Student: The target is a GFA family protein from Alphaproteobacteria: MAADAPKIYTGKCLCGDVTFTAQDMSDIWYCHCTQCQHLTGLYIAAAGVERDKLTIKGDVNWLPISDRSRSGHCNSCGSYLFWDMPSRPTVSVLAGNIDNTKGLKVKGHIFVSEKPDYYEITDGLPQYETYPEGALRT

The starting binder is: SEEKEMNKRLKRLGYTFDEIFWLMFIYDRYPEIEKLIKKIIAVLKELDEAEGDSEEERKKREKEIKKKVKEILKEILKYVRAKDKKKNSQ

Here is the predicted structure of the unmutated complex.
């Protein structure tokens, strides 16, 4: 069985000053945690990419949000593009910044236990209180 | 950093990017598991001690190391589950 050719995704912030190219992105998760609520006013849609397969151009403002994580915003327009934990091998890219999402699928919803009451999830996708069942296989 | 090296070694043992993501996410949410994380780091350093071993010896060592890592991961999940249950009952 031959490996498929890598899929190339491009994206940008609202103003265009930050652009990126990502290769072989993971499927999307919707995260409803309180951190995501504070950062966006709702929830996020994020896909992962290996750090060495993500190329970023432009001035990204990296803001610490915990001891181990940071958010990446366009320094000009404030668009929220990246969620990152520098010690891990992948970076999360917020899907709203991707130019063409064809081929990306949503796996489901995480941290639903933290979801605020002012909206409902109605898309029929799997919902997890925190993280997916069996996320750390032992 | 130690965490960066830990994650590289977990990848060598066949843990997926998703699994590494969830471990780091759990650690960020429950920093008090640091002792267990350091145990994983210490066990994973034994992978480097396999230098010079035969292929058979290396595979056996990797299997033993992965088994030790799995036991520590079980302790992490048990702690997290107990913490979530206590939080929900308050």
């Amino acid at each position: 069985m031959a490996a498929d050719a890598p899929k190339i995704y491009t994206g940008k912030c609202l103003c265009g000053d930050v652009t990126f190219t990502a290769q072989d992105m993971s499927d999307i998760w919707y995260c409803h945690c309180t951190q995501c609520q504070h950062l966006t006013g709702l929830y996020i849609a994020a896909a992962g990419v290996e750090r060495d397969k993500l190329t970023i151009k432009g001035d990204v403002n990296w803001l610490p949000i915990s001891d181990r994580s940071r958010s990446g915003h366009c320094n000009s327009c404030g668009s929220y593009l990246f969620w990152d934990m520098p010690s891990r091998p992948t970076v999360s890219v917020l899907a709203g910044n991707i130019d063409n999402t064809k081929g990306l699928k949503v796996k489901g919803h995480i941290f639903v236990s933290e979801k605020p009451d002012y909206y409902e999830i109605t898309d029929g996708l799997p919902q997890y209180e925190t993280y997916p069942e069996g996320a750390l296989r032992t | 950093s130690e965490e960066k090296e830990m994650n590289k070694r977990l990848k060598r043992l066949g843990y997926t990017f998703d699994e590494i993501f969830w471990l780091m996410f759990i650690y960020d949410r429950y920093p008090e598991i640091e002792k267990l994380i350091k145990k994983i780091i210490a066990v994973l350093k034994e992978l480097d001690e396999a230098e010079g071993d035969s292929e058979e010896e290396r595979k056996k060592r990797e299997k033993e190391i992965k088994k030790k890592v799995k036991e520590i991961l079980k302790e992490i999940l048990k702690y997290v589950r107990a913490k979530d249950k206590k939080k929900n009952s308050q």

The effects we discuss come from predicted structures, and real binding may differ.

The first round changes binder Trp22, which rests against target Ile110, Tyr131, Pro132 and Ala135, to Asp. Will the binder engage the target more strongly?

Tutor: No, far less strongly, the prediction says, and no reliable pose emerges. A small, charged side chain probably suits this hydrophobic patch poorly.

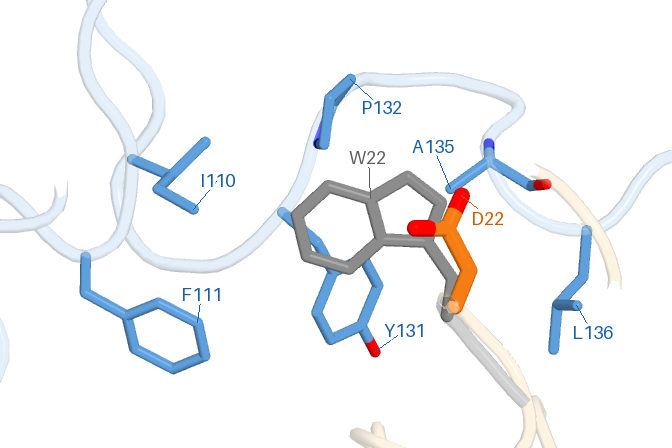
Trp22 to Asp, overlaid on the earlier pose near Ile110 and Tyr131, with the old side chain gray, the new orange and target residues blue. Here and below, any dashes link polar atoms that lie close in one sampled model; the text counts only contacts that most of the models share.

Student: True or false: with Trp22 to Phe, in that same patch, the binder no longer binds as well as the running best.

Tutor: False; predicted binding improves, making this the running best. Phe keeps those contacts and adds target Trp29, so the smaller ring may fit better.

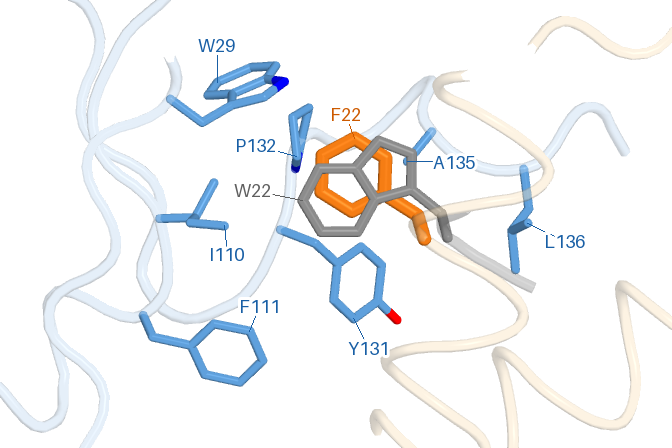
Trp22 to Phe among target Trp29, Ile110 and Tyr131.

Student: Is binding impaired by Phe22 to Met plus Phe17 to Val? Phe17 touches target Glu50, Pro89 and Thr90.

Tutor: Yes, severely in the prediction, which finds no convincing pose. Losing either ring could be responsible.

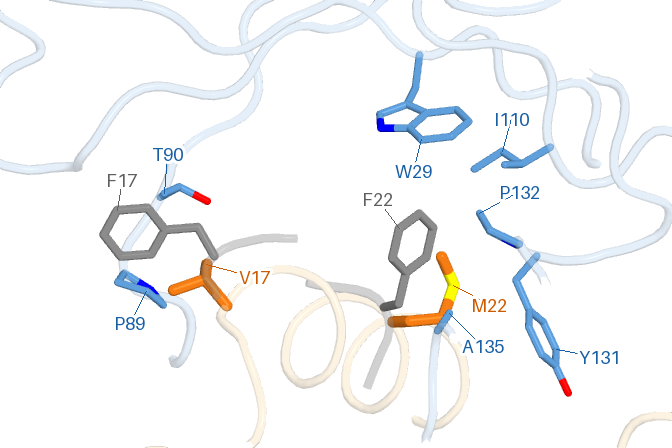
Phe22 to Met and Phe17 to Val near target Tyr131 and Pro89.

Student: Binder Asp18 pairs with target Lys107, and Val80 touches target Tyr131. Will Asp18 to Glu with Val80 to Gly strengthen engagement?

Tutor: Yes, it is predicted to, and both carry forward. Glu keeps the salt bridge and hydrogen bonds to target Trp29, while Gly has no lasting contact. Longer reach may help, though neither mutation is isolated.

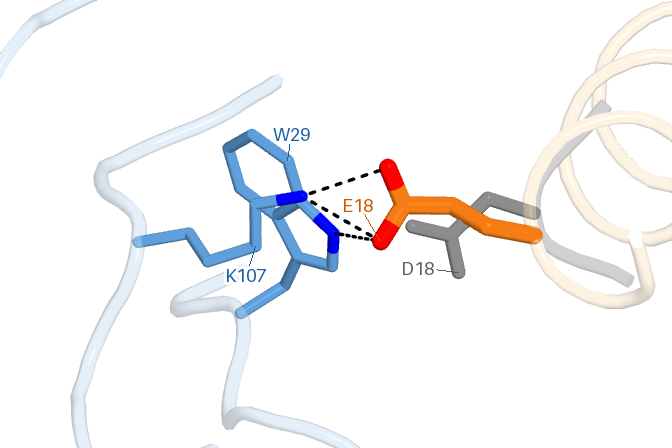
Asp18 to Glu beside target Trp29 and Lys107.

Student: Binder Asp28 hydrogen bonds to target Ser66 and Ser69 and touches Met85. True or false: Asp28 to Tyr weakens binding.

Tutor: True, greatly, with no dependable pose predicted. The ring may be unable to reproduce the carboxylate's hydrogen bonds.

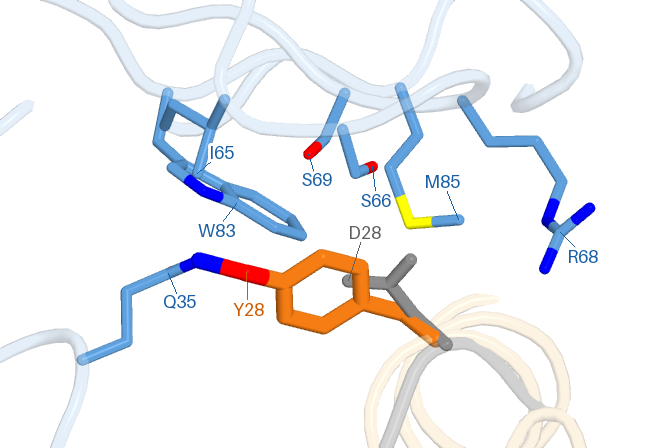
Asp28 to Tyr near target Ser66, Ser69 and Met85.

Student: Binder Glu19 touches target Leu136 and holds Arg137 by a salt bridge and a backbone hydrogen bond; binder Lys70 touches target Thr138. Is binding impaired by Glu19 to Ser with Lys70 to Ile?

Tutor: Yes, predicted binding falls sharply and placement becomes uncertain. Ser cannot form the salt bridge, although Ile could also matter.

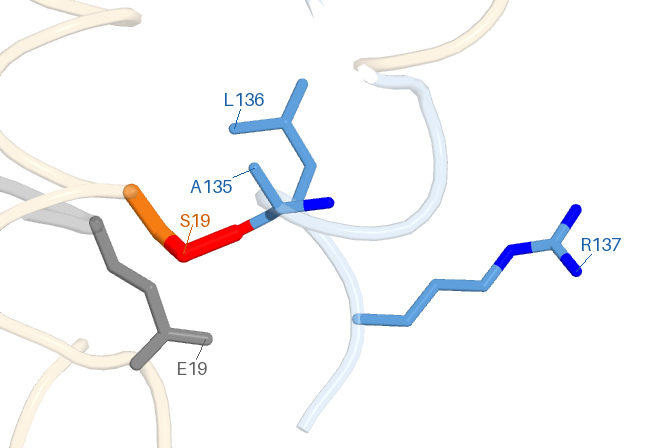
Glu19 to Ser near target Leu136 and Arg137.

Student: Will Asp28 to Ser, facing the target's serines, strengthen engagement?

Tutor: No, the modelled binding is much weaker, without a clear pose. Small and large replacements both suffer, suggesting the carboxylate itself matters.

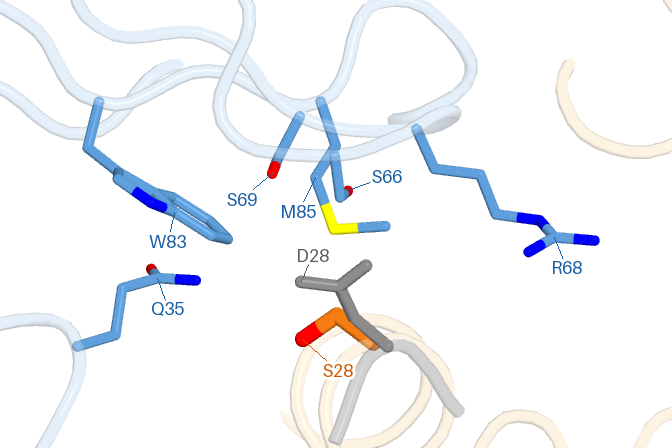
Asp28 to Ser near target Ser66 and Ser69.

Student: Next, Glu19 to Ser replaces the partner of target Arg137, alongside Asp84 to Glu at a position without stable contacts. True or false: binding falls below the running best.

Tutor: True, far below in the prediction, with no trustworthy pose. The repeated drop points toward losing Glu19 as the cause.

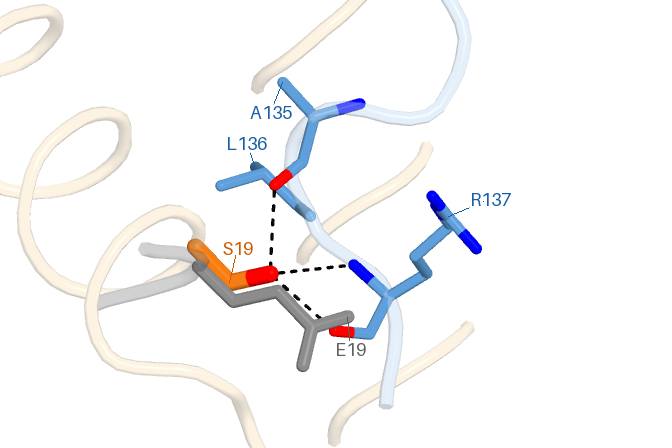
Glu19 to Ser beside target Ala135, Leu136 and Arg137.

Student: Binder Ile20 only grazes target Pro89. Is binding impaired by Ile20 to Val?

Tutor: Yes, heavily, and the prediction settles on no pose. That faint contact doesn't explain the loss.

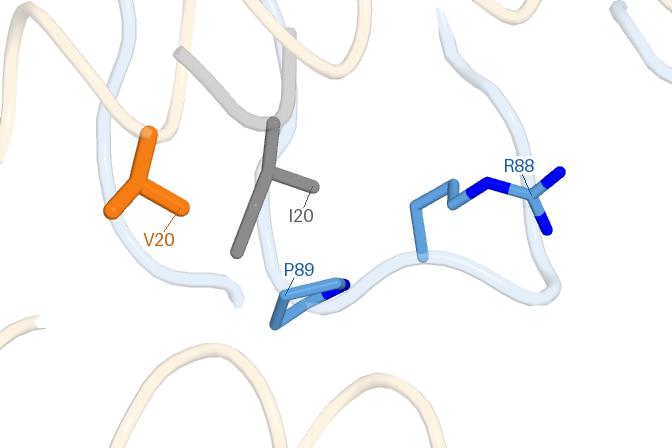
Ile20 to Val near target Arg88 and Pro89.

Student: Binder Phe17 lies against target Glu50, Pro89 and Thr90, while binder Leu73 brushes target Leu136 through Thr138. Will Phe17 to Asn with Leu73 to Phe strengthen engagement?

Tutor: Yes, computed binding improves, and both are kept. Asn hydrogen bonds to Glu50 and touches Thr90, while Phe settles against Leu136. Either the polar match or the fuller packing could be responsible.

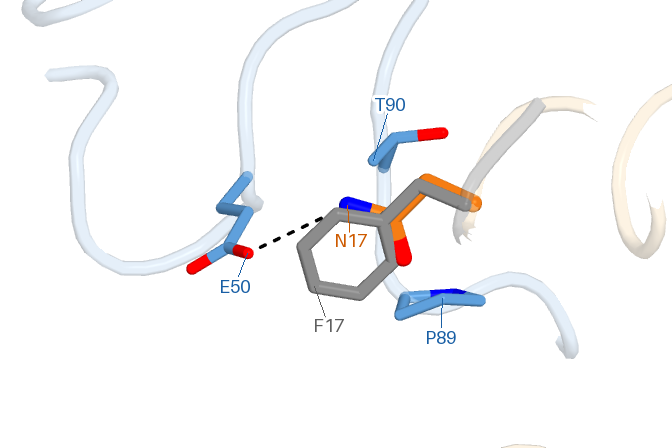
Phe17 to Asn beside target Glu50, Pro89 and Thr90.

Student: Binder Lys4 touches target Ser87, and Leu23 touches target Leu136. True or false: Lys4 to His with Leu23 to Thr weakens binding.

Tutor: True, it is expected to bind less well. His still meets Ser87, but Thr hardly reaches Leu136, so lost hydrophobic packing seems the likelier cause.

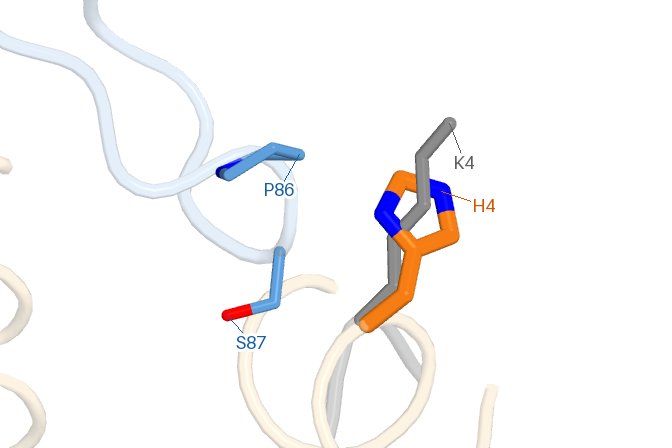
Lys4 to His near target Pro86 and Ser87.

Student: Is binding impaired by Glu19 to Val alone, at the salt bridge to target Arg137?

Tutor: Yes, it is predicted to be. Val touches target Leu136 but makes neither bond to Arg137, suggesting that packing cannot replace those polar links.

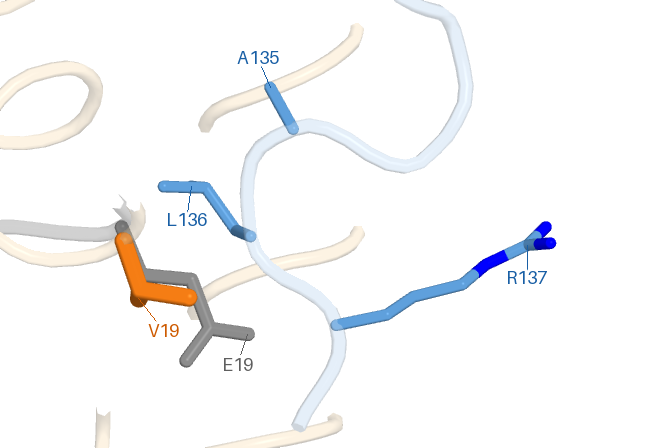
Glu19 to Val near target Leu136 and Arg137.

Student: Binder Tyr15 skims target Arg137, and Phe73 meets target Leu136. Will Tyr15 to Phe with Phe73 to Leu strengthen engagement?

Tutor: No, modelled engagement weakens. Leu still meets Leu136, but Phe15 has no stable contact, and binder Gly14 loses its backbone hydrogen bond to Arg137. That loop may shift, though either mutation could contribute.

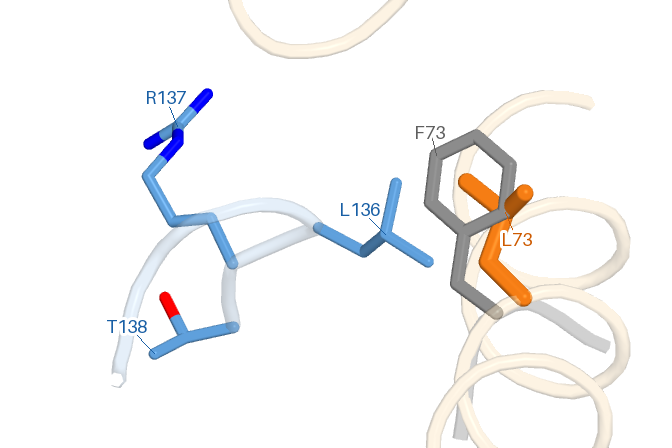
Phe73 to Leu beside target Leu136, Arg137 and Thr138.

Student: Binder Phe25 sits against target Cys31, Trp83 and Phe111, and binder Lys70 against target Thr138. True or false: Phe25 to Leu with Lys70 to Glu weakens binding.

Tutor: False; it is predicted to bind better and becomes the running best. Leu retains Trp83 and Phe111, while Glu touches target Arg137 and Thr138. Leu may fit more easily, or negative charge may suit the arginine, although Glu70 shows no salt bridge.

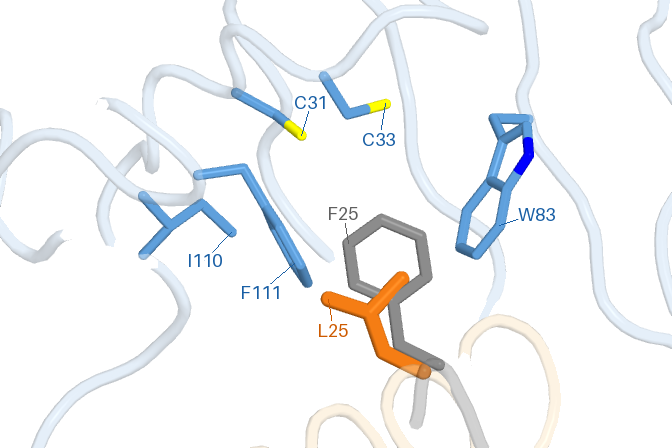
Phe25 to Leu among target Cys31, Trp83 and Phe111.

Student: Is binding impaired by Glu19 to Thr with Phe22 to Leu, replacing the partners of target Arg137 and the patch around Ile110?

Tutor: Yes, the computed loss is large. Thr touches target Leu136 instead of bonding to Arg137, and Leu keeps only target Pro132 and Ala135. Both losses plausibly contribute.

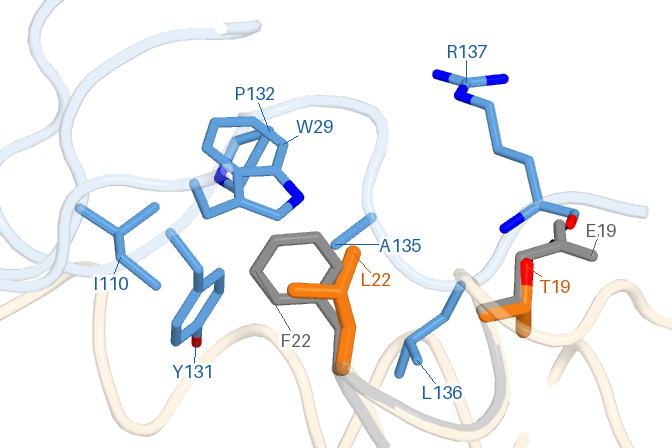
Phe22 to Leu and Glu19 to Thr near target Ile110, Pro132 and Arg137.

Student: Binder Glu56 and Asn88 make no lasting target contacts. Will Glu56 to Lys with Asn88 to Ala strengthen engagement?

Tutor: No, predicted strength is about the same, probably because neither replacement engages the target. Neither is kept.

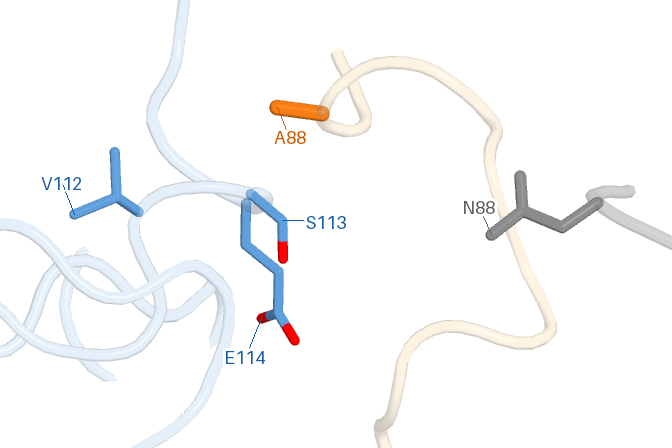
Asn88 to Ala near target Val112 through Glu114, with the old binder overlaid on the new pose.

Student: Binder Glu18 bonds to target Trp29 and Lys107, and binder Arg81 to the target backbone at Tyr131 and Pro132. True or false: Glu18 to Gln with Arg81 to Gln weakens binding.

Tutor: True, according to the prediction. Gln18 hydrogen bonds to both partners but lacks the salt bridge, and Gln81 loses the backbone bonds. Either loss could explain it.

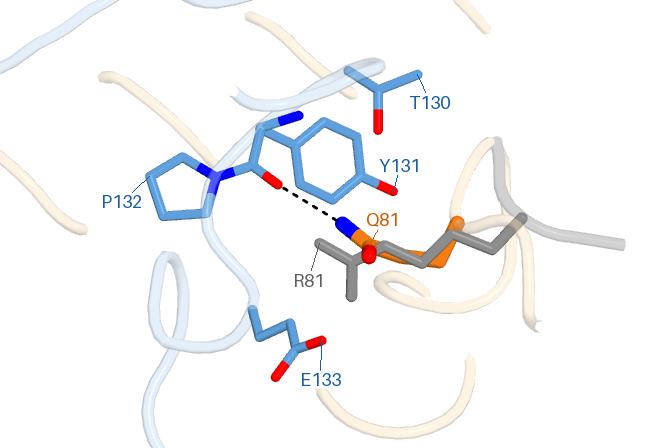
Arg81 to Gln beside target Thr130, Tyr131 and Pro132.

Student: Is binding impaired by Lys4 to Val, where the binder touches target Ser87?

Tutor: No, predicted binding is preserved. Val also touches Ser87, so that contact seems not to need a charge. The running best stays unchanged.

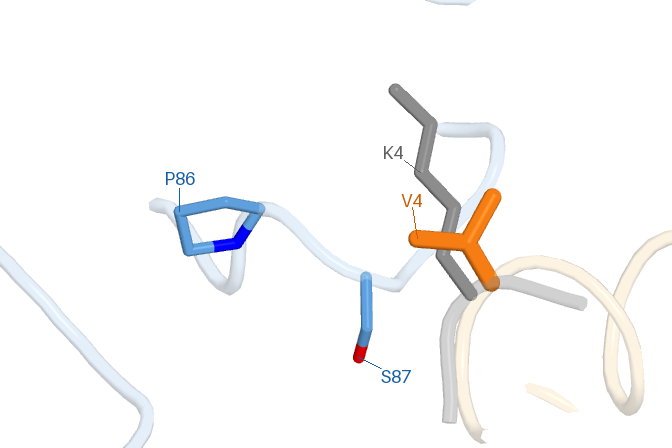
Lys4 to Val near target Pro86 and Ser87.

Student: Binder Phe22 occupies the patch around target Ile110, and Leu23 meets target Leu136. Will Phe22 to Tyr with Leu23 to Phe strengthen engagement?

Tutor: No, it is predicted to be far weaker. Both keep their packing partners, and Tyr hydrogen bonds to target Trp29. However, binder Glu18 loses its own bond to Trp29, and binder Lys11 its salt bridge to target Glu50. Added bulk at either position may displace the helix.

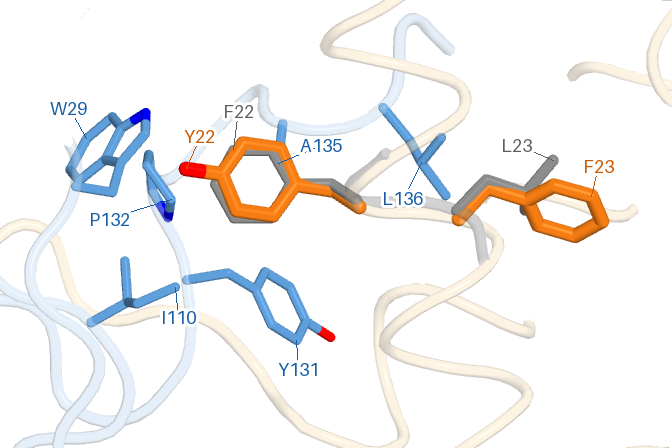
Phe22 to Tyr and Leu23 to Phe near target Trp29 and Leu136.

Student: Which design is best overall?

Tutor: The one carrying Phe17 to Asn, Asp18 to Glu, Trp22 to Phe, Phe25 to Leu, Lys70 to Glu, Leu73 to Phe and Val80 to Gly, predicted to bind far better than the start: SEEKEMNKRLKRLGYTNEEIFFLMLIYDRYPEIEKLIKKIIAVLKELDEAEGDSEEERKKREKEIKKKVEEIFKEILKYGRAKDKKKNSQ

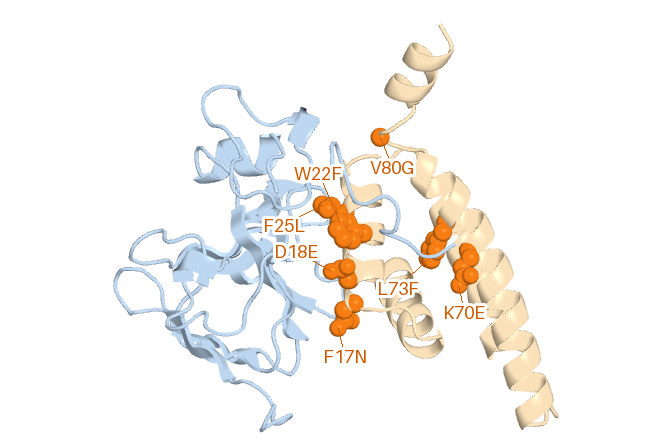
The final complex, with the target pale blue, the binder pale orange and side chains that differ from the start as orange spheres.

Student: What does this target want from a binder?

Tutor: The predictions favor an interface carried by the binder's second helix, with a hydrophobic center and polar anchors. Phe22 fits among target Trp29, Ile110 and Tyr131, Leu23 meets target Leu136, and Leu25 covers target Trp83 and Phe111. Around them, acids are favored: Glu19 for target Arg137, Asp28 for target Ser66 and probably Glu18 for target Lys107. Binder Asn17, Glu70, Phe73 and Arg81 add contacts, though their evidence, like that for Glu18 and both leucines, comes from paired mutations.

The predictions argue against removing the acids at binder positions 19 and 28, shortening Ile20 or putting Asp at 22. Met, Leu and Tyr at 22 also fare poorly in combination, leaving Phe the best supported choice there.